User: How can a helical binder grip a surface where exposed aromatic rings sit among charged side chains and backbone groups that need hydrogen-bond partners? My target is a bacterial FHA domain-containing protein, and my starting design is an 80-residue minibinder.

Target: MNTHDTKRQWLPIQIAPDDCDLELGRPHKTGIVPWTFPVRRRCGVWFNVWANEPVLISPSHWRIWRSGR

Starting binder: MSNGGESGEERIRRRMLRIIRRMKERLTNILEELNDIKKELAPRAGDPRVARELRRVKRIIKILVRILLALEDLEIILEQ

Modelled complex:
């Protein structure tokens, strides 16, 4: 089993790492819906990585941000 | 307005969501490309001409991110 597929699973936000680029998701009746930009947490604040600006969102899940797709 | 299974209002909302999601997809692709350009320029910013282009790219990214965030808000409203 290689490891690339396991990084596509959604994980609970409570175990999200700080200071790395994440894909964040929110609950919906059909599953987890992602925000379509990379986000990182620093000092308790979510930042949009592309703009380097705070973003006000309430994510429930996370996974590692995939670039280029 | 109503027919068999889904109301007309729900059908219109679903169509609007598809449009919003298509816009988000296109904008995300553009932003990824701009971010790549930014990363290419950043190490060469000691050159004043490169620094000027880098500043321009950063401004464009910020504007497009604000548009993307507005689309996210619209999507959330329509999903309720």
């Amino acid at each position: 089993m290689n490891t690339h597929d396991t990084k596509r699973q959604w994980l609970p936000i409570q175990i999200a790492p700080d200071d790395c680029d994440l894909e964040l998701g929110r609950p919906h009746k059909t599953g987890i819906v992602p925000w379509t930009f990379p986000v990182r947490r620093r000092c308790g604040v979510w930042f949009n990585v592309w703009a380097n600006e705070p973003v006000l969102i309430s994510p429930s899940h996370w996974r590692i941000w995939r670039s280029g797709r | 307005m109503s027919n068999g299974g889904e109301s007309g209002e729900e059908r219109i909302r679903r169509r609007m969501l598809r449009i919003i999601r298509r816009m988000k997809e296109r904008l995300t692709n553009i932003l990824e490309e701009l971010n790549d350009i930014k990363k290419e320029l950043a190490p060469r910013a000691g050159d004043p001409r490169v620094a000027r282009e880098l500043r321009r790219v950063k401004r464009i990214i910020k504007i497009l991110v604000r548009i993307l965030l507005a689309l996210e808000d619209l999507e959330i409203i329509l999903e309720q």

Advisor: It has to cover the nonpolar patches while satisfying the polar groups it buries. The starting design uses two helices to meet the target's Trp50, its Trp35 to Phe37 loop, and strand residues including Arg26 and Glu53. All structures and binding outcomes here are computed, not measured.

User: Binder Ile63, in helix 2, has no lasting contact with the target. Does I63V impair predicted binding?

Advisor: Yes, predicted binding is severely impaired. The mutant cannot be placed reliably on the target. Valine is one carbon smaller and less suited to helices, so it might unsettle the binder's own fold, but the interface contacts do not explain the loss.

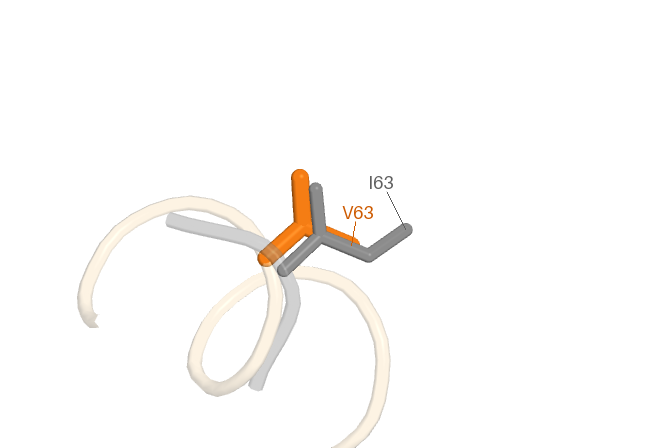
The site of I63V, with the old side chain gray and the new one orange; target residues, blue in other close-ups, are too distant to appear. Each close-up shows one of several predicted models, with close polar atoms joined by dashes; the description keeps to bonds found in a majority of the models.

User: Binder Thr28, in helix 1, hydrogen-bonds to the backbone and side chain of target Thr36 and rests against target Trp50. Would T28S be expected to disrupt binding?

Advisor: No, it greatly enhances predicted binding and becomes the running best. Ser28 keeps the backbone bond and lies against Thr36, giving up the side-chain bond and the Trp50 contact. Binder Lys38 also loses its hydrogen bond to the Trp50 backbone. Those changes hardly explain a gain, though removing a methyl group may let the helix sit more comfortably against the loop.

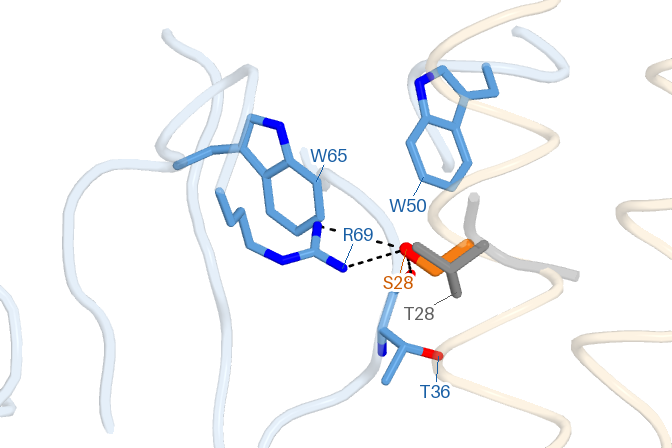
T28S beside target Thr36, Trp50, Trp65 and Arg69.

User: Binder Lys24, Ser28 and Glu72 now all meet target Thr36, while binder Glu32 touches target Ser67 and bonds to the Gly68 backbone. Is predicted binding preserved in K24A+S28A+E32R+E72A?

Advisor: No, it is sharply reduced in the prediction, and the binder sits differently. Its Ala28 touches target Gln9, its Arg32 hydrogen-bonds to Gln9 and the Trp10 backbone, and its Ala72 meets target Ile64. Binder Ala24 has no regular partner. Removing the polar groups that hold the Thr36 loop plausibly releases the original arrangement, but no single mutation can be blamed.

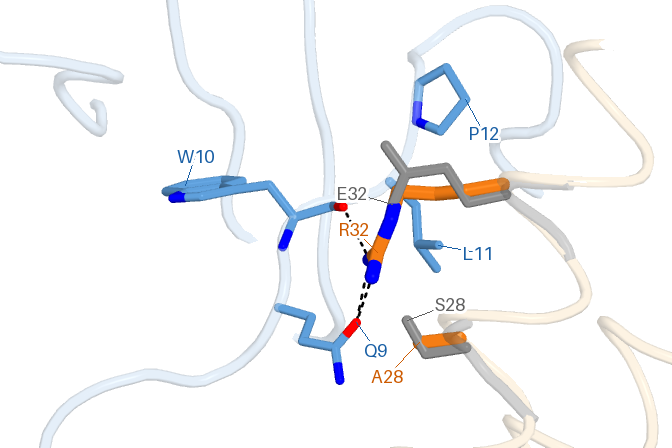
E32R and S28A near target Gln9, Trp10, Leu11 and Pro12, with the old binder laid onto the new pose.

User: Binder Glu32 meets target Ser67 and Gly68, and binder Lys62 grazes target Ala51 and Glu53. Binder Leu68 leans on target Phe37, and binder Glu79 forms a salt bridge with target Arg26. Is E32D+K62L+L68Y+E79G predicted to bind more tightly than the running best?

Advisor: No, predicted binding is far weaker, and no dependable arrangement emerges. A shorter acid, a bulkier ring and a helix-loosening glycine in place of a salt bridge could each contribute.

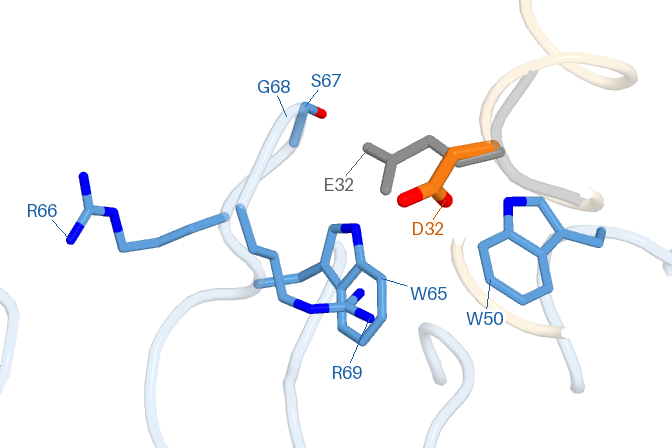
E32D near target Trp50 and Trp65 through Arg69, with the mutant laid onto the earlier design's pose.

User: Binder Glu25 has no regular target partner, Ser28 holds the target's Thr36 backbone, Lys62 skims the interface, and Glu79 meets target Arg26 and His28. Tell me whether E25Q+S28T+K62R+E79S gains or loses predicted affinity.

Advisor: It loses a great deal of predicted affinity, leaving its placement uncertain. Restoring threonine reverses the earlier favorable mutation, and serine at 79 cannot form a salt bridge. Both are reasonable suspects, though this mutant does not separate them.

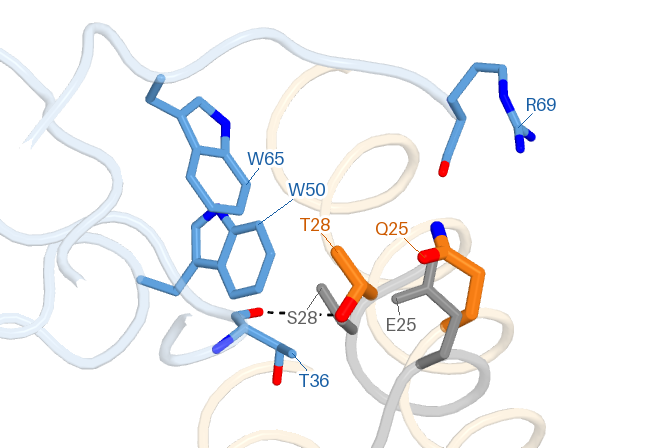
S28T and E25Q with target Thr36, Trp50, Trp65 and Arg69.

User: Binder Lys62, in helix 2, only brushes target Ala51 and Glu53. Does K62R alone improve modelled binding, or is it a liability?

Advisor: Neither, it is predicted to be about neutral and is not kept. Arg62 just reaches Glu53, and binder Lys38 regains its bond to the target's Trp50 backbone. Either positive side chain seems acceptable here, which suggests the previous loss involves the other mutations.

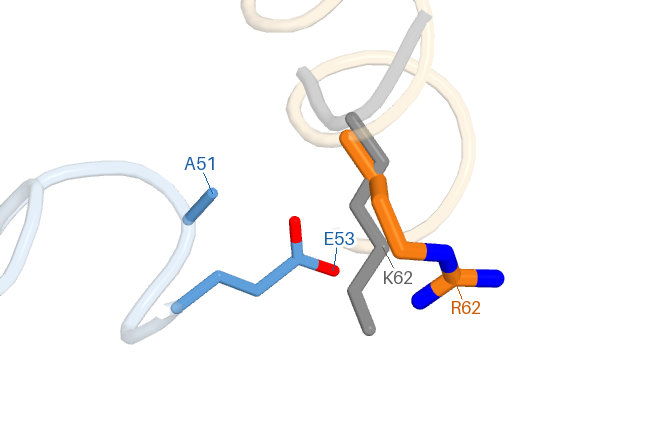
K62R next to target Ala51 and Glu53.

User: Binder Glu25, in helix 1, makes no sustained target contact. Does E25R impair predicted binding?

Advisor: No, predicted binding is left intact, and the running best stays. Arg25 finds no stable partner either, although the bond from binder Lys38 to target Trp50 reappears. The charge reversal is probably tolerated because it lies outside the contact surface.

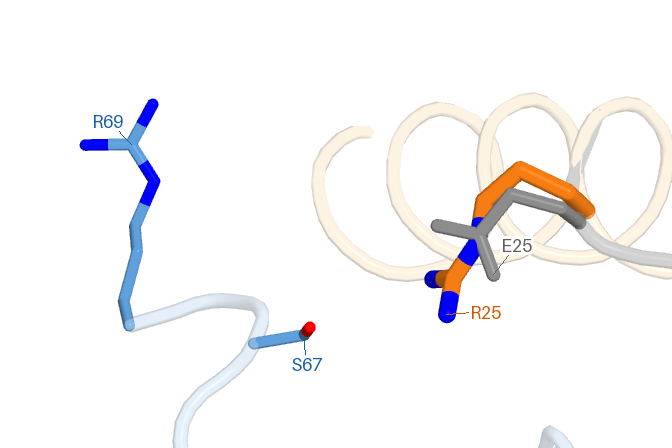
E25R with target Ser67 and Arg69.

User: Unlike Glu25, the binder's Glu32, Glu72 and Glu79 have polar partners, namely target Gly68, Thr36 and Arg26, respectively. Would E25N+E32L+E72M+E79W be expected to disrupt binding?

Advisor: Yes, modelled binding is badly disrupted, with no trustworthy complex to inspect. Leucine, methionine and tryptophan cannot reproduce a carboxylate's hydrogen bonds or charge. The likely lesson, for the group as a whole, is that nearby aromatic rings do not make greasy side chains good substitutes for polar anchors.

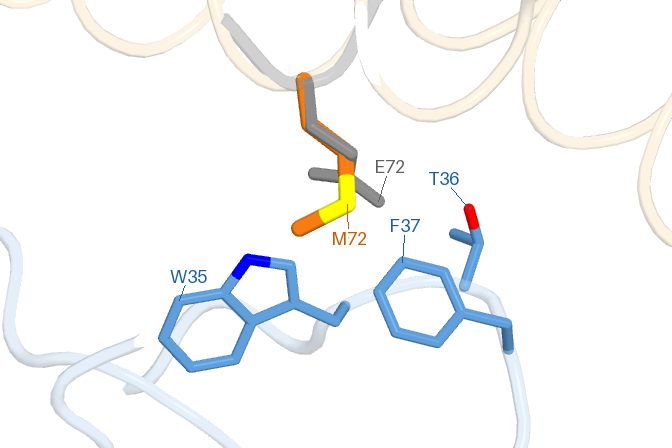
E72M beside target Trp35, Thr36 and Phe37, with the mutant laid onto the earlier design's pose.

User: Binder Leu69, in helix 2, nestles against target Phe37 and Val55, while the binder's Glu25, Glu33 and Glu53 lack lasting target contacts. Is predicted binding preserved in E25R+E33S+E53R+L69Y?

Advisor: Preserved and improved, by the prediction, so all four mutations join T28S in the running best. Tyr69 keeps the nonpolar contacts and adds hydrogen bonds to target Asn48 and Glu53, while the other new residues remain unengaged. Binder Lys38 and Lys62 bond to the backbones of target Trp50 and Ala51, and binder Ser28 lies less snugly against target Thr36.

Tyrosine plausibly suits a nonpolar patch with a polar rim. It is not tested alone, however, and the binder's more positive charge could also matter.

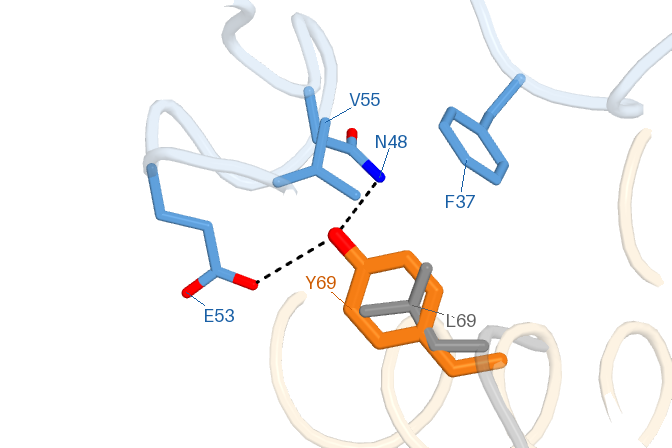
L69Y among target Phe37, Asn48, Glu53 and Val55.

User: Binder Ser28 now touches target Trp50 and still bonds to the Thr36 backbone. Is S28E predicted to bind more tightly than the running best?

Advisor: No, computed binding is much weaker. Glu28 forms a salt bridge with target Arg69 instead of holding the loop. Binder Glu32 loses its bond to target Gly68, and target Arg26 pairs with binder Glu72 in place of Glu79. A long, charged side chain seems to fit poorly here, even when it finds an opposite charge.

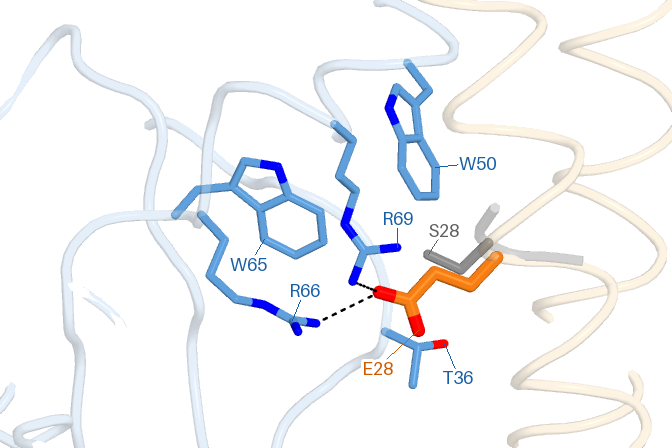
S28E with target Thr36, Trp50, Trp65, Arg66 and Arg69.

User: Binder Lys24, Ser28 and Glu72 gather around target Thr36, and binder Tyr69 spans target Phe37, Val55, Asn48 and Glu53. Tell me whether K24A+S28A+Y69E+E72D gains or loses predicted affinity.

Advisor: Neither, predicted affinity is about unchanged, and the mutant is not adopted. Both alanines touch Thr36, Glu69 retains Phe37 and the Asn48 bond, and Asp72 still hydrogen-bonds to Thr36. Binder Ala28, Val65 and Leu68 contact target Trp50, with Leu68 also reaching Thr36, while binder Lys38 and Lys62 lose their backbone bonds. Smaller side chains may allow a closer fit that offsets the lost hydrogen bonds.

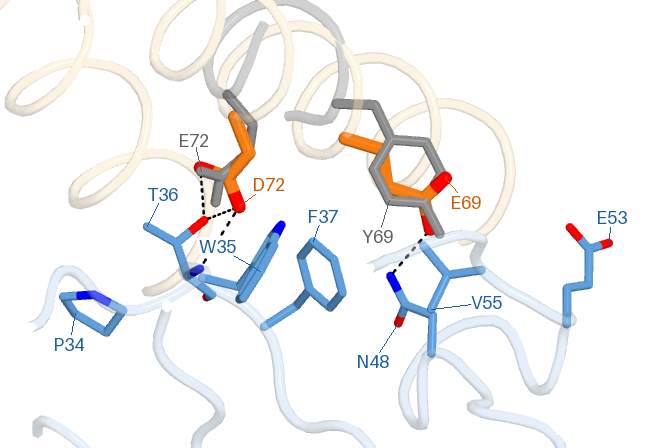
E72D and Y69E with target Pro34 through Phe37, Asn48, Glu53 and Val55.

User: Binder Lys24 touches target Thr36, and binder Ile61 touches target Trp50. The binder's Glu72 grips the Thr36 loop, and its Glu79 meets target Arg26 and His28. Does K24R+I61V+E72A+E79I improve modelled binding, or is it a liability?

Advisor: It is a predicted liability. Ala72 lets go of the loop, and Ile79 keeps His28 but loses the salt bridge. Val61 still reaches Trp50, Arg24 hydrogen-bonds to Thr36, and binder Asp36 pairs with target Arg69. These additions apparently fail to replace the missing acids, though the blame cannot be divided.

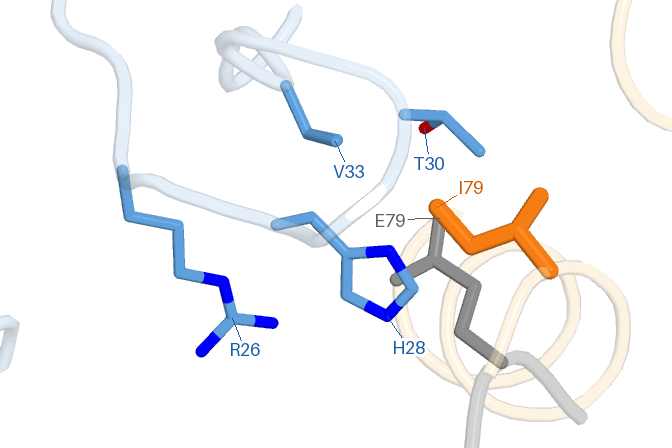
E79I near target Arg26, His28, Thr30 and Val33.

User: Binder Lys24, in helix 1, lies against target Thr36. Does K24R by itself impair predicted binding?

Advisor: Yes, predicted binding is impaired. Arg24 still touches Thr36, but binder Glu79 loses its salt bridge to target Arg26. The broader charged group may disturb that neighboring network, despite carrying the same charge as lysine.

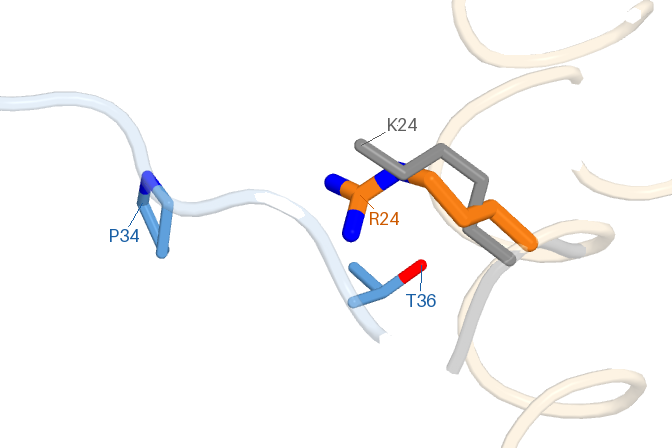
K24R beside target Pro34 and Thr36.

User: Binder Lys24 and Ile61 contact target Thr36 and Trp50, respectively. Binder Glu75 forms a salt bridge with target Arg26, which binder Ile76 also touches. Would K24R+I61V+E75L+I76M be expected to disrupt binding?

Advisor: Yes, predicted binding is weakened. Val61 and Met76 keep their partners, but Leu75 disengages. Arg26 loses its bridges to binder positions 75 and 79, pairs with binder Glu72 instead, and sits near the binder's positive Arg24. Repulsion may contribute, but since K24R alone is unfavorable, the cost of the other mutations is unclear.

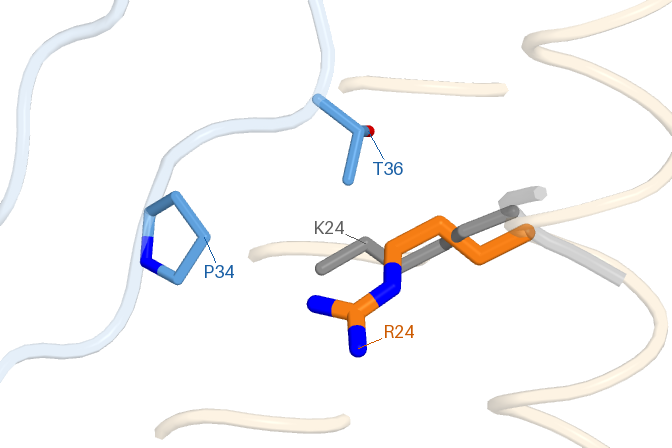
K24R in the combined mutant, with target Pro34 and Thr36.

User: Binder Ile20, in helix 1, has no persistent target contact. Is predicted binding preserved in I20V?

Advisor: Yes, it is essentially preserved in the prediction, and the running best is unchanged. Val20 also stays clear of the target, so the missing carbon probably matters little to the interface.

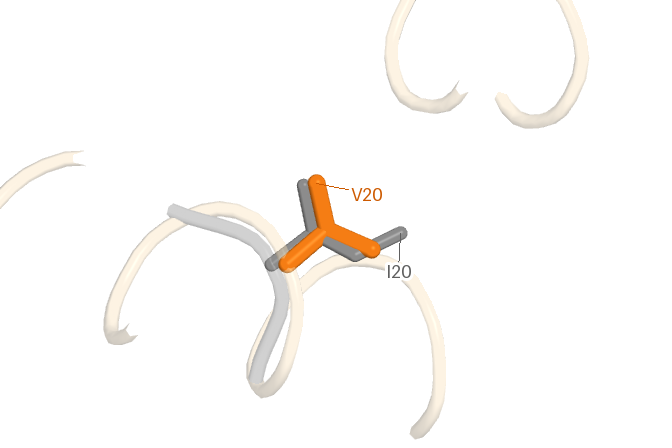
The site of I20V, with no target residue near enough to draw.

User: Binder Glu72, in helix 2, rests against target Trp35 and Phe37 and hydrogen-bonds to the backbone and side chain of Thr36. Is E72D alone predicted to bind more tightly than the running best?

Advisor: No, predicted binding is weaker. Asp72 only skims the loop and target Arg26, although binder Leu68 gains contact with Thr36. Aspartate is probably too short in this setting. It keeps those bonds in K24A+S28A+Y69E+E72D, so the reach required seems to depend on the surrounding side chains.

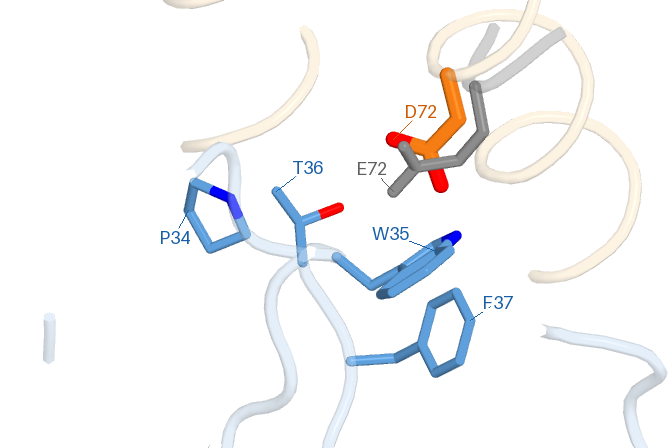
E72D beside target Pro34, Trp35, Thr36 and Phe37.

User: Which design is best overall?

Advisor: The one carrying E25R+T28S+E33S+E53R+L69Y. It is predicted to bind far better than the start, with a confidently modelled interface.

Final binder: MSNGGESGEERIRRRMLRIIRRMKRRLSNILESLNDIKKELAPRAGDPRVARRLRRVKRIIKILVRILYALEDLEIILEQ

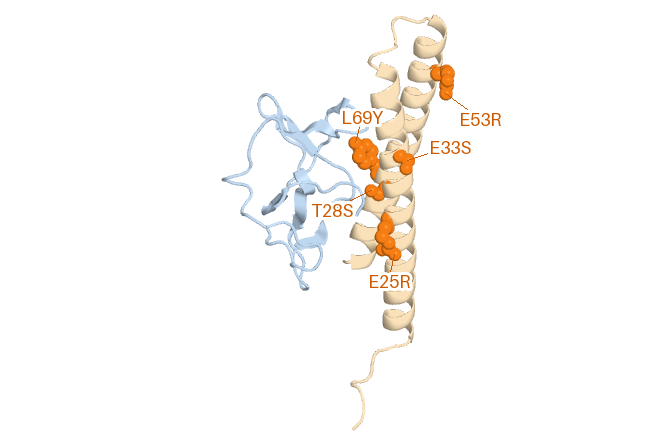
The whole final complex, with the target pale blue, the binder pale orange and the side chains that differ from the start as orange spheres.

User: What does this target want from a binder?

Advisor: The predictions favor a close polar fit to the target's Thr36 loop, with a small residue, preferably serine, at binder position 28 and glutamate at 72. Around that, binder Leu31, Asn35 and Ile61 cover target Trp50, and binder Leu68 covers target Phe37. Binder position 69 appears suited to a side chain that both touches Phe37 and hydrogen-bonds to target Asn48, as tyrosine does. The favored design also keeps its Glu32 against target Ser67 and Gly68, and its Glu75 and Glu79 against target Arg26, though these acids are only changed in combinations.

In the binder, the predictions disfavor threonine or glutamate at 28, arginine at 24, shortening Glu72 on its own, and stripping several interface acids together. They also favor keeping Ile63, even though it makes no lasting contact with the target.